The binder covers a surface of the DUF1987 domain-containing protein from Catalimonadaceae where loops meet helices. The loops offer exposed backbone groups and acidic side chains, while the helices present a hydrophobic patch bordered by charged residues.

Target sequence: MEPLQIAATPTSPEVQMNAQKGHFILRGVSDEEDALGFYFPLIQWMDNYVQHSQDHTTLDIQLKYFNTASAKALFEIVKRMGVLHKSGKNIEVNWFYDAEDPVLKEDIEQFADLTDVPINVTSGAQLS

Starting minibinder, 84 residues: GLSEEERDKLERLLRLIRATKDPIERDKPMRRVFILPPDYVDEAYDRKKAELEAAGEYGVGSNRIYQLAIMDFLEEAMRERALQ

Predicted structure:
């Protein structure tokens, strides 16, 4: 399965979807006016991946900001991690926030409360 | 039906949005709408999108459609609460 890679712009995140490693990264800012259009290829990519996934899959989210439509798209992405989890595969979802942004932390925690997918909410400026 | 706790959260959210004048900063509290079950959010989005298309407004970005749908939903919820 080919990786999906998108370079960051001022309004859209860097995307790294690596099927062989089972490691997905969203990093930067998610403020596209048509965020659902931006994320649709990622969601389609994940629908294919879940059929032939690795035994362990990690999703790392480090967004300094995400707009309302991006939040919906992120919920759909996390649901696909949930498909893996319910099928018995190992998953890890890490959502990083800037410790200087408590509003962002609260938003991520409320998001995590809406899903039965376990999410590690972690302070950090950037993915390591 | 929304629970009383959910309605209290929506009331606080609407007050925060109304108090925020900068359009960029107003979007930050709007994304908290996901305190609602996803079905309510999806239904509100679909209704607003259909309304815009019926008025001849095509190509409106999904974030703007969400913002408009959320404000309509929040304002209607507050109006219904005030009538009780």
């Amino acid at each position: 399965m080919e990786p999906l890679q998108i370079a960051a712009t001022p309004t859209s995140p860097e995307v790294q979807m690596n099927a062989q490693k089972g490691h997905f990264i969203l990093r930067g800012v998610s403020d596209e006016e048509d965020a659902l259009g931006f994320y649709f290829p990622l969601i389609q990519w994940m629908d294919n991946y879940v059929q032939h996934s690795q035994d362990h899959t990690t999703l790392d989210i480090q967004l300094k900001y995400f707009n309302t439509a991006s939040a919906k798209a992120l919920f759909e992405i996390v649901k696909r991690m949930g498909v893996l989890h319910k099928s018995g595969k190992n998953i890890e979802v890490n959502w990083f926030y800037d410790a200087e942004d408590p509003v962002l932390k609260e938003d991520i925690e409320q998001f995590a409360d809406l899903t039965d997918v376990p999410i590690n909410v972690t302070s950090g400026a950037q993915l390591s | 039906g929304l629970s009383e706790e959910e309605r209290d959260k929506l009331e606080r959210l609407l007050r925060l949005i109304r108090a925020t004048k900068d359009p960029i900063e107003r979007d930050k509290p709007m994304r908290r709408v996901f305190i609602l079950p996803p079905d309510y959010v999806d239904e509100a989005y679909d209704r607003k999108k259909a309304e815009l298309e019926a008025a001849g407004e095509y190509g409106v970005g999904s974030n703007r459609i969400y913002q408009l749908a959320i404000m309509d939903f929040l304002e209607e919820a507050m109006r219904e609460r005030a009538l009780q």

All structures and outcomes here are computed predictions, not laboratory measurements.

In the starting design, binder helix 2 lays D27, K28, R31, R32 and F34 across target Y65 to K72 and the helix bearing target D107. From helix 3, binder D42 pairs with target K72. The start of helix 4, binder S62 to Y66, meets target E33 to L36 and the region around target T68. Each variant is built on and compared with the parent sequence, the best design so far. Substitutions always refer to the binder.

## Variant 1: N63Q and R64K

Together, N63Q and R64K are expected to enhance affinity greatly. In helix 4, the longer glutamine keeps the hydrogen bonds to the backbone of target E33, T68 and A69 but stops packing against A69, and lysine keeps arginine's backbone bond to E33. Binder I35 gains contact with target Q110, while binder P38 leaves target F75. These small changes do not explain so large a gain. Both substitutions are carried forward.

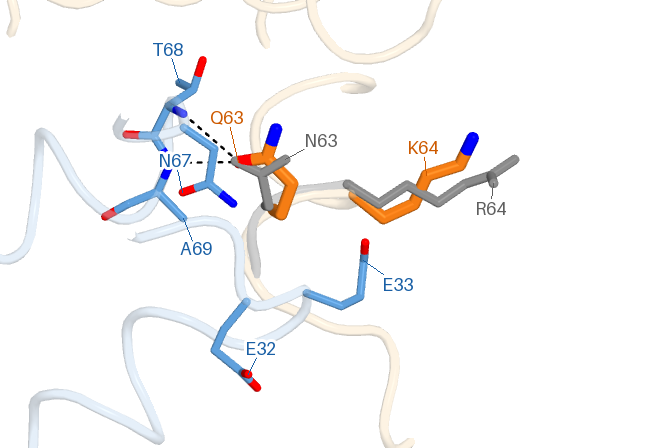
N63Q and R64K near target E33, N67, T68 and A69, with old side chains gray, new ones orange and target residues blue. In every panel, a dashed line is a polar contact in that particular model; a bond that most other predictions lack is treated as absent in the text.

## Variant 2: D27E and F34N

With D27E and F34N, predicted affinity falls sharply. In the parent's helix 2, D27 hydrogen-bonds to target Y65 and T68, and F34 rests against target A71 and K72. The variant cannot be placed reliably, so its contacts are unknown. Trading an aromatic ring for a small amide may cost hydrophobic burial, but the longer acid could also contribute.

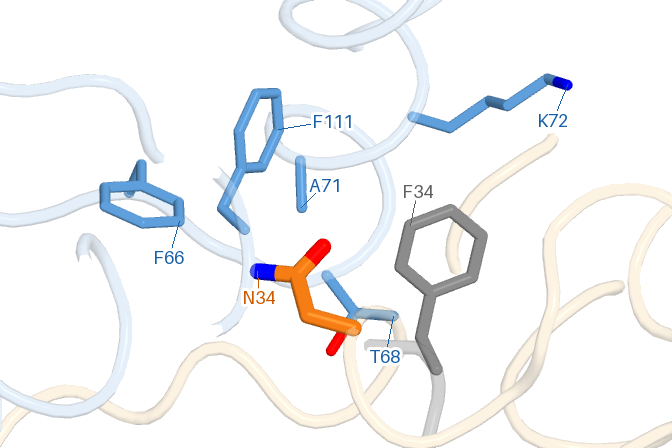
F34N, with the variant overlaid on the parent's pose, near target A71, K72 and F111.

## Variant 3: R31F and Y45F

The variant carrying R31F and Y45F is a poorer predicted binder. In helix 2, R31 hydrogen-bonds to the backbone of target F66 and forms a salt bridge with target D107. Phenylalanine does neither, although it touches target F66, A71, D107, Q110 and F111. In helix 3, binder F45 settles against target L36. The added packing apparently fails to repay the lost polar bonds.

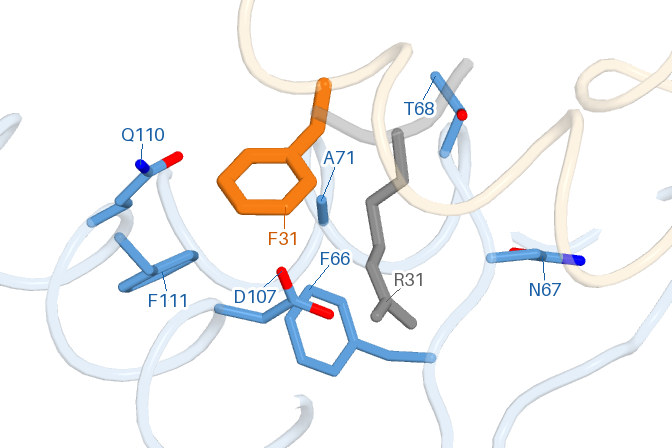
R31F among target F66, A71, D107, Q110 and F111.

## Variant 4: P29L

P29L is predicted to strengthen binding substantially. Neither residue makes lasting contact with the target, yet binder D27 gains a backbone hydrogen bond to target T68, and binder P38 and Y45 now meet target F75 and L36, respectively. Proline lacks the amide hydrogen used in helical bonding, so leucine may let helix 2 adopt a better-fitting shape. P29L joins the parent sequence.

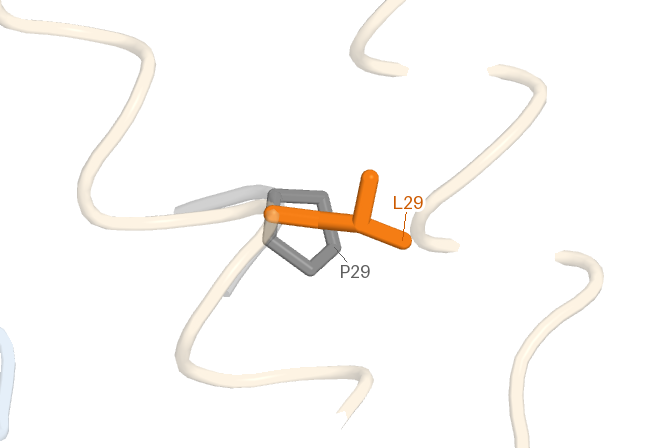
P29L, with no target residue near enough to be drawn.

## Variant 5: F34W and G61T

Combining F34W with G61T is expected to reduce affinity. Tryptophan keeps the contacts with target A71 and K72 and adds F75. In the loop before helix 4, threonine hydrogen-bonds to target E33, which glycine only grazes, but binder K64 loses its backbone bond to that residue. A disturbed loop could be responsible, though this pair does not separate the two effects.

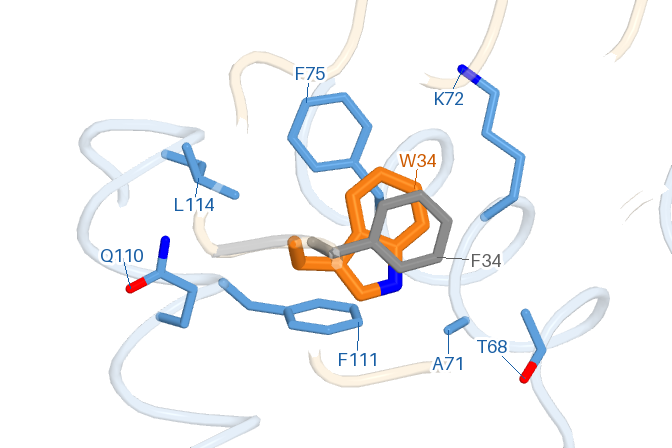
F34W beside target A71, K72, F75 and F111.

## Variant 6: R31N and F34L

R31N with F34L is predicted to be highly damaging. Asparagine bonds to target T68 but gives up arginine's links to target F66 and D107, while leucine still covers target A71 and K72 and adds T68. Nearby, binder D27 loses part of its hold on target N67 and T68, and binder K28 leaves target Y65. This stretch of helix 2 seems to loosen.

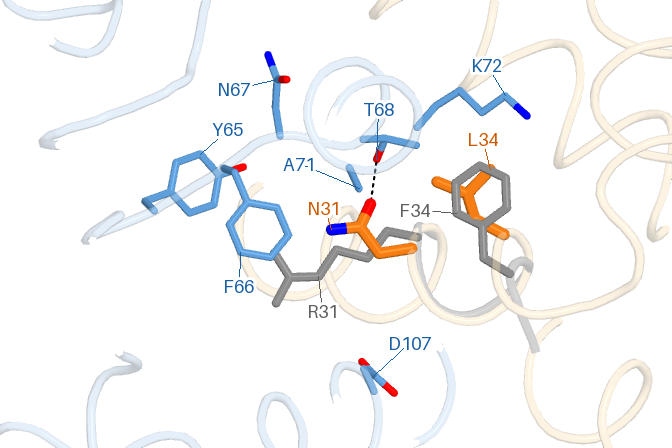
R31N and F34L facing target F66, T68, A71, K72 and D107.

## Variant 7: D27W and P37R

D27W and P37R leave predicted affinity about the same. Tryptophan abandons aspartate's hydrogen bonds and only brushes target D31, Y65 and T68. In the loop after helix 2, arginine loses proline's contact with target L114, which binder P38 takes over. The bonds of binder D27 may therefore matter less than they appear to, unless the substitutions offset each other. Neither is kept.

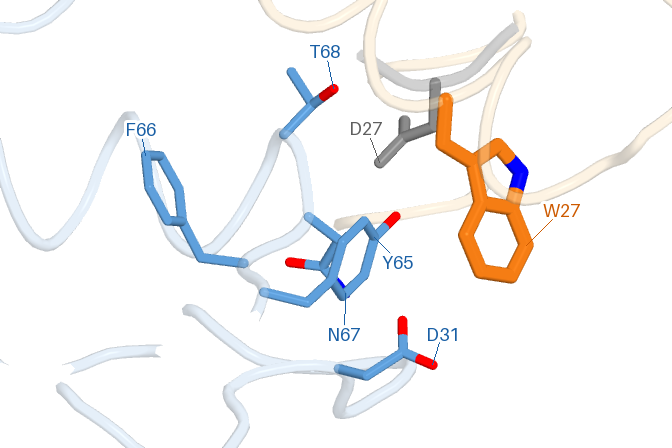
D27W near target D31, Y65, N67 and T68.

## Variant 8: G61I

On its own, G61I is predicted to weaken binding severely. Isoleucine packs against target E33, but binder S62 and K64 both lose their backbone hydrogen bonds to that residue, and binder Y45 parts from target L36. As with threonine, a branched side chain probably keeps the loop from presenting its backbone the way flexible glycine allows.

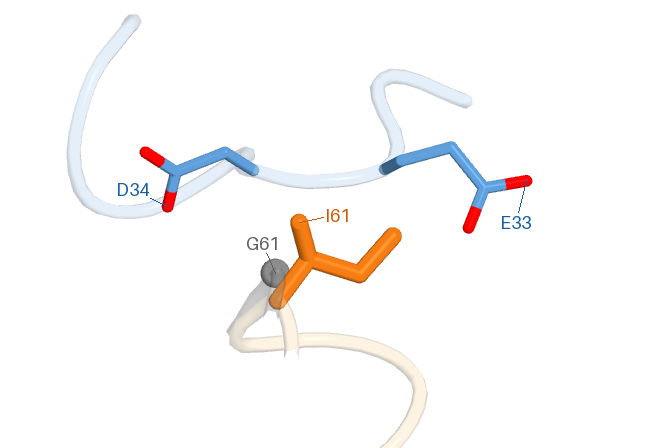
G61I next to target E33 and D34.

## Variant 9: I35E and I70L

I35E plus I70L gives a much poorer predicted binder. In helix 2, position 35 trades a backbone hydrogen bond to target Q110 for contact with target L114, and in helix 4, position 70 loses its faint touch on target T68. The whole binder shifts, shedding contacts with target Y65, T68 and F75. Repulsion between the new glutamate and the acidic patch around target D107 is one possible cause.

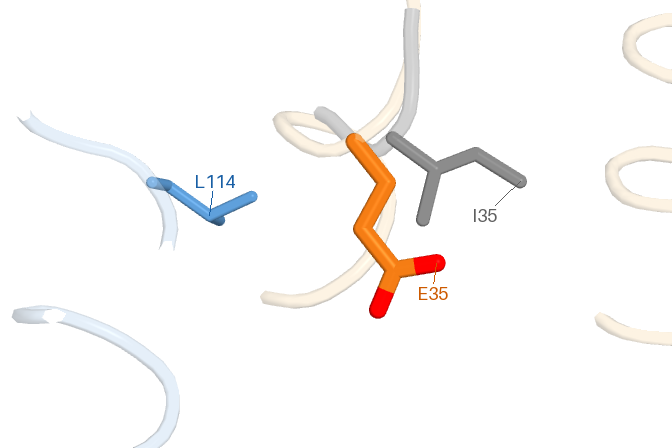
I35E near target L114, with the parent binder overlaid on the new pose.

## Variant 10: R31H and Y45L

Predicted affinity falls steeply with R31H and Y45L. Histidine hydrogen-bonds to the backbone of target F66, N67 and T68, but lacks arginine's salt bridge to target D107. Leucine loses tyrosine's contact with target L36, and binder F34 slips off target A71. Extra backbone bonds apparently cannot make up for these losses.

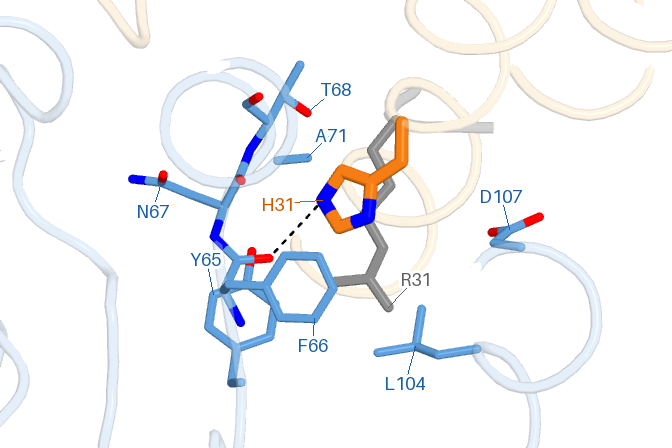
R31H among target F66, N67, T68, A71 and D107.

## Variant 11: D27E and Q63N

Pairing D27E with the reversion Q63N is predicted to be damaging. Glutamate still bonds to target T68 but loses the hydrogen bond to target Y65. Asparagine keeps glutamine's bonds and regains packing on target A69, while binder Y66 leaves target T68. The contacts cast more suspicion on the longer acid, which may fit this loop poorly.

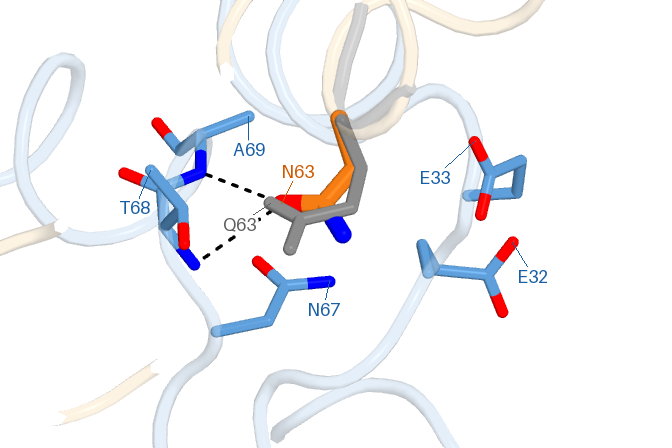
Q63N beside target E33, N67, T68 and A69.

## Variant 12: R31T and K64R

R31T and the reversion K64R are together expected to reduce affinity. Threonine makes a hydrogen bond to target T68 but does not reach target F66 or D107. Binder position 64 bonds to target E33 through its backbone either way, so the visible losses lie at binder position 31.

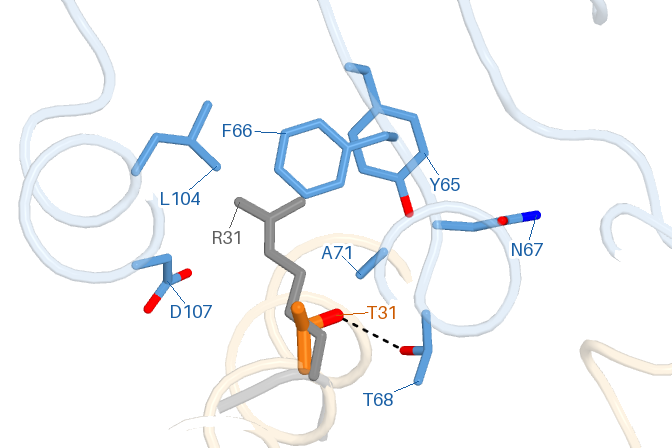
R31T facing target F66, T68 and D107.

## Variant 13: R31V

The single substitution R31V makes a far poorer predicted binder. Valine touches only target A71, giving up the bonds to target F66, T68 and D107, and binder Y66 also loses target T68. This isolates the value of the arginine, which likely comes from having both the length and the charge to link a target loop with a target helix.

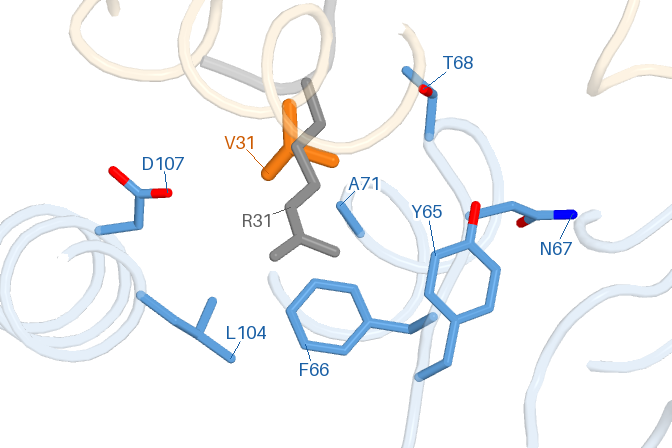
R31V near target F66, T68, A71 and D107.

## Variant 14: F34W and P37A

With F34W and P37A, predicted affinity rises. The larger ring extends from target A71 and K72 to F75 and F111. Alanine drops proline's contact with target L114, but binder P38 moves there from target F75. Binder Y45 and Y66 lose target L36. Fuller coverage of the hydrophobic patch plausibly helps, which would implicate G61T in variant 5, although F34W is not isolated in either pair. Both substitutions enter the parent sequence.

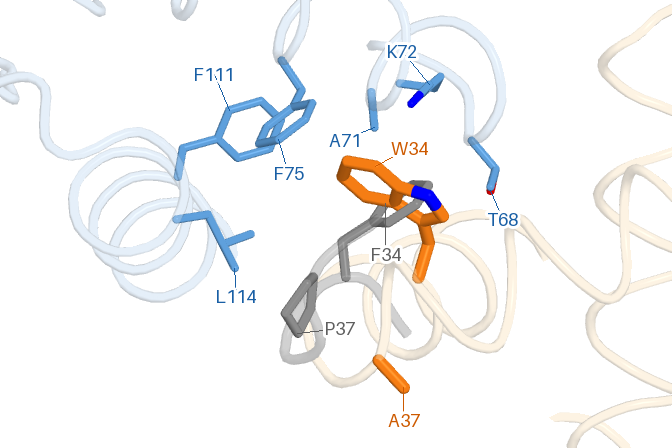
F34W and P37A by target A71, K72, F75, F111 and L114.

## Variant 15: D42Y and Y66L

D42Y with Y66L is predicted to weaken binding markedly. In helix 3, the new tyrosine lies against target K72 and F75 and hydrogen-bonds to target E76, but the salt bridge to K72 is gone. In helix 4, leucine still meets target T68, A69 and K72, with a smaller side chain. The lost charge pair, the lost aromatic ring or both could be responsible.

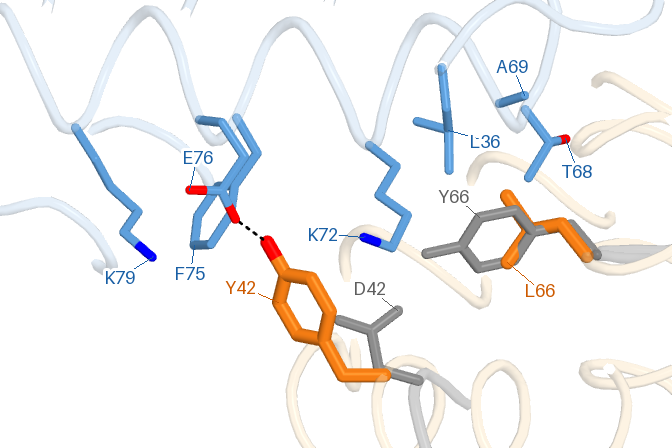
D42Y and Y66L around target T68, A69, K72, F75 and E76.

## Variant 16: R32K and S62D

R32K and S62D are predicted to be tolerated, with little net change. Lysine preserves helix 2's salt bridges to target E106 and D107, though not the packing on target V103. Aspartate keeps serine's bonds to the backbone of target E33 and L36, loses those to target D34 and A35, and puts a like charge beside D34. The contacts do not explain why this costs so little. The parent sequence stays.

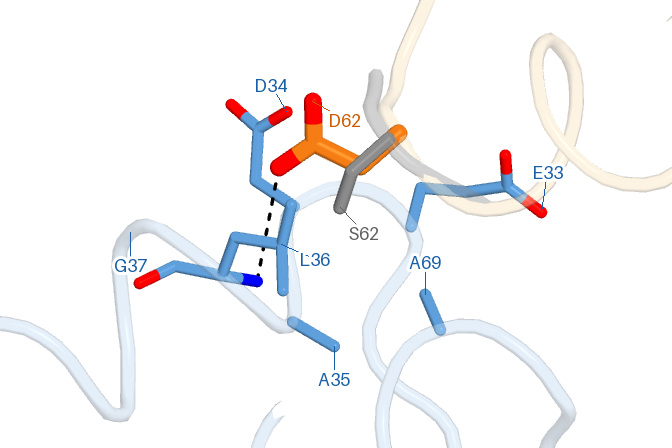
S62D beside target E33, D34, A35 and L36.

## Variant 17: K64M

K64M is expected to leave affinity essentially unchanged and is not adopted. Methionine makes the same backbone hydrogen bond to target E33 as lysine, suggesting that a positive charge is unnecessary here despite the acidic neighbor.

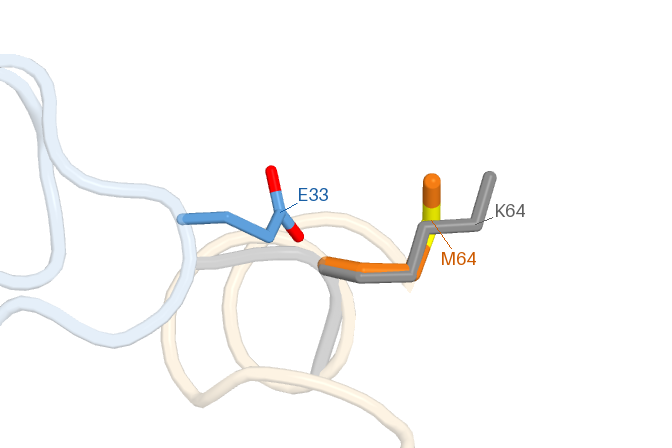
K64M next to target E33.

## Variant 18: Q63N

Q63N alone gives a comparable predicted binder. Both amides bond to the backbone of target T68 and A69, and asparagine also packs against A69. This points toward D27E as the liability in variant 11, although the parent has since changed, and leaves the gain in variant 1 unexplained. Glutamine is retained.

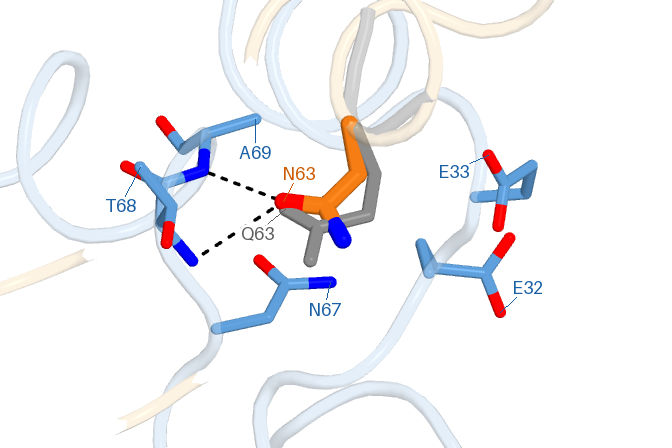
Q63N near target E33, N67, T68 and A69.

## Variant 19: K28L

With K28L, predicted affinity holds steady. Leucine keeps helix 2 in contact with target Y65 but gives up lysine's salt bridge to target D101, so nonpolar contact with the ring seems sufficient. The substitution is not carried forward.

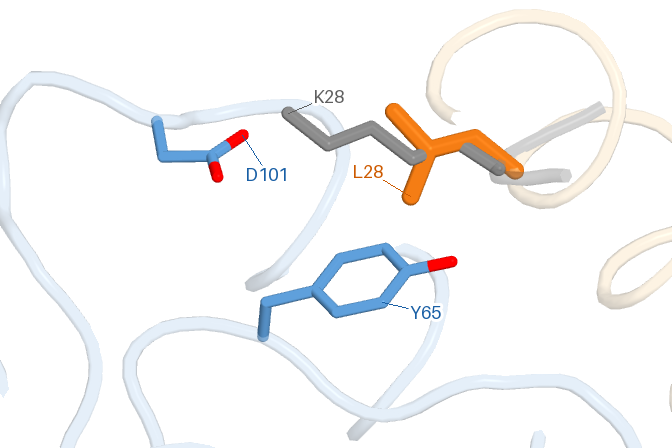
K28L beside target Y65 and D101.

## The best design and what the target favors

The best design is variant 14, which carries P29L, F34W, P37A, N63Q and R64K. It is a far better predicted binder than the starting design, and its interface is modelled with confidence.

Final sequence: GLSEEERDKLERLLRLIRATKDPIERDKLMRRVWILAPDYVDEAYDRKKAELEAAGEYGVGSQKIYQLAIMDFLEEAMRERALQ

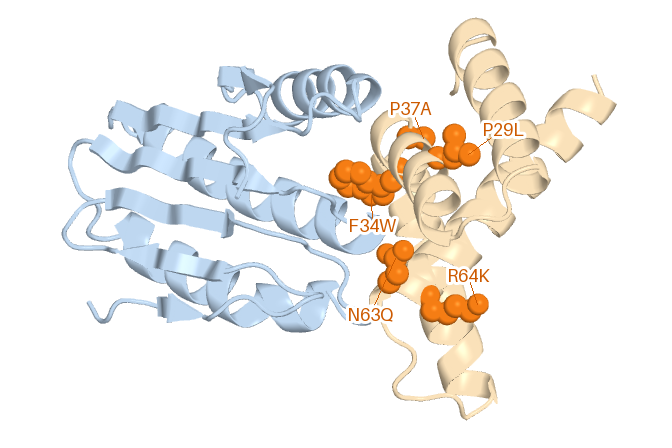
The final complex, with the target pale blue, the binder pale orange and side chains that differ from the start as orange spheres.

The predictions most clearly favor arginine at binder position 31, where in the final design it bonds to the backbone of target F66 and pairs with target D101 and D107. Every variant replacing it fares worse. Around it, they favor leucine over proline at position 29, a large aromatic at 34 against target A71, K72, F75 and F111, and probably a hydrophobic residue at 35. Binder position 32 pairs with target E106 and D107 as either arginine or lysine. An acid at binder position 42 and tyrosine at 66 are worth keeping beside target K72, though they are only tested together.

At the start of helix 4, the predictions favor glycine at 61, an amide at 63 and a backbone from 62 to 64 that stays bonded to target E33. Binder positions 28 and 64 accept nonpolar side chains. The changes to avoid are replacing R31, placing a branched side chain at 61 and, on the weaker evidence of paired substitutions, shrinking residue 34 or introducing glutamate at 27 or 35.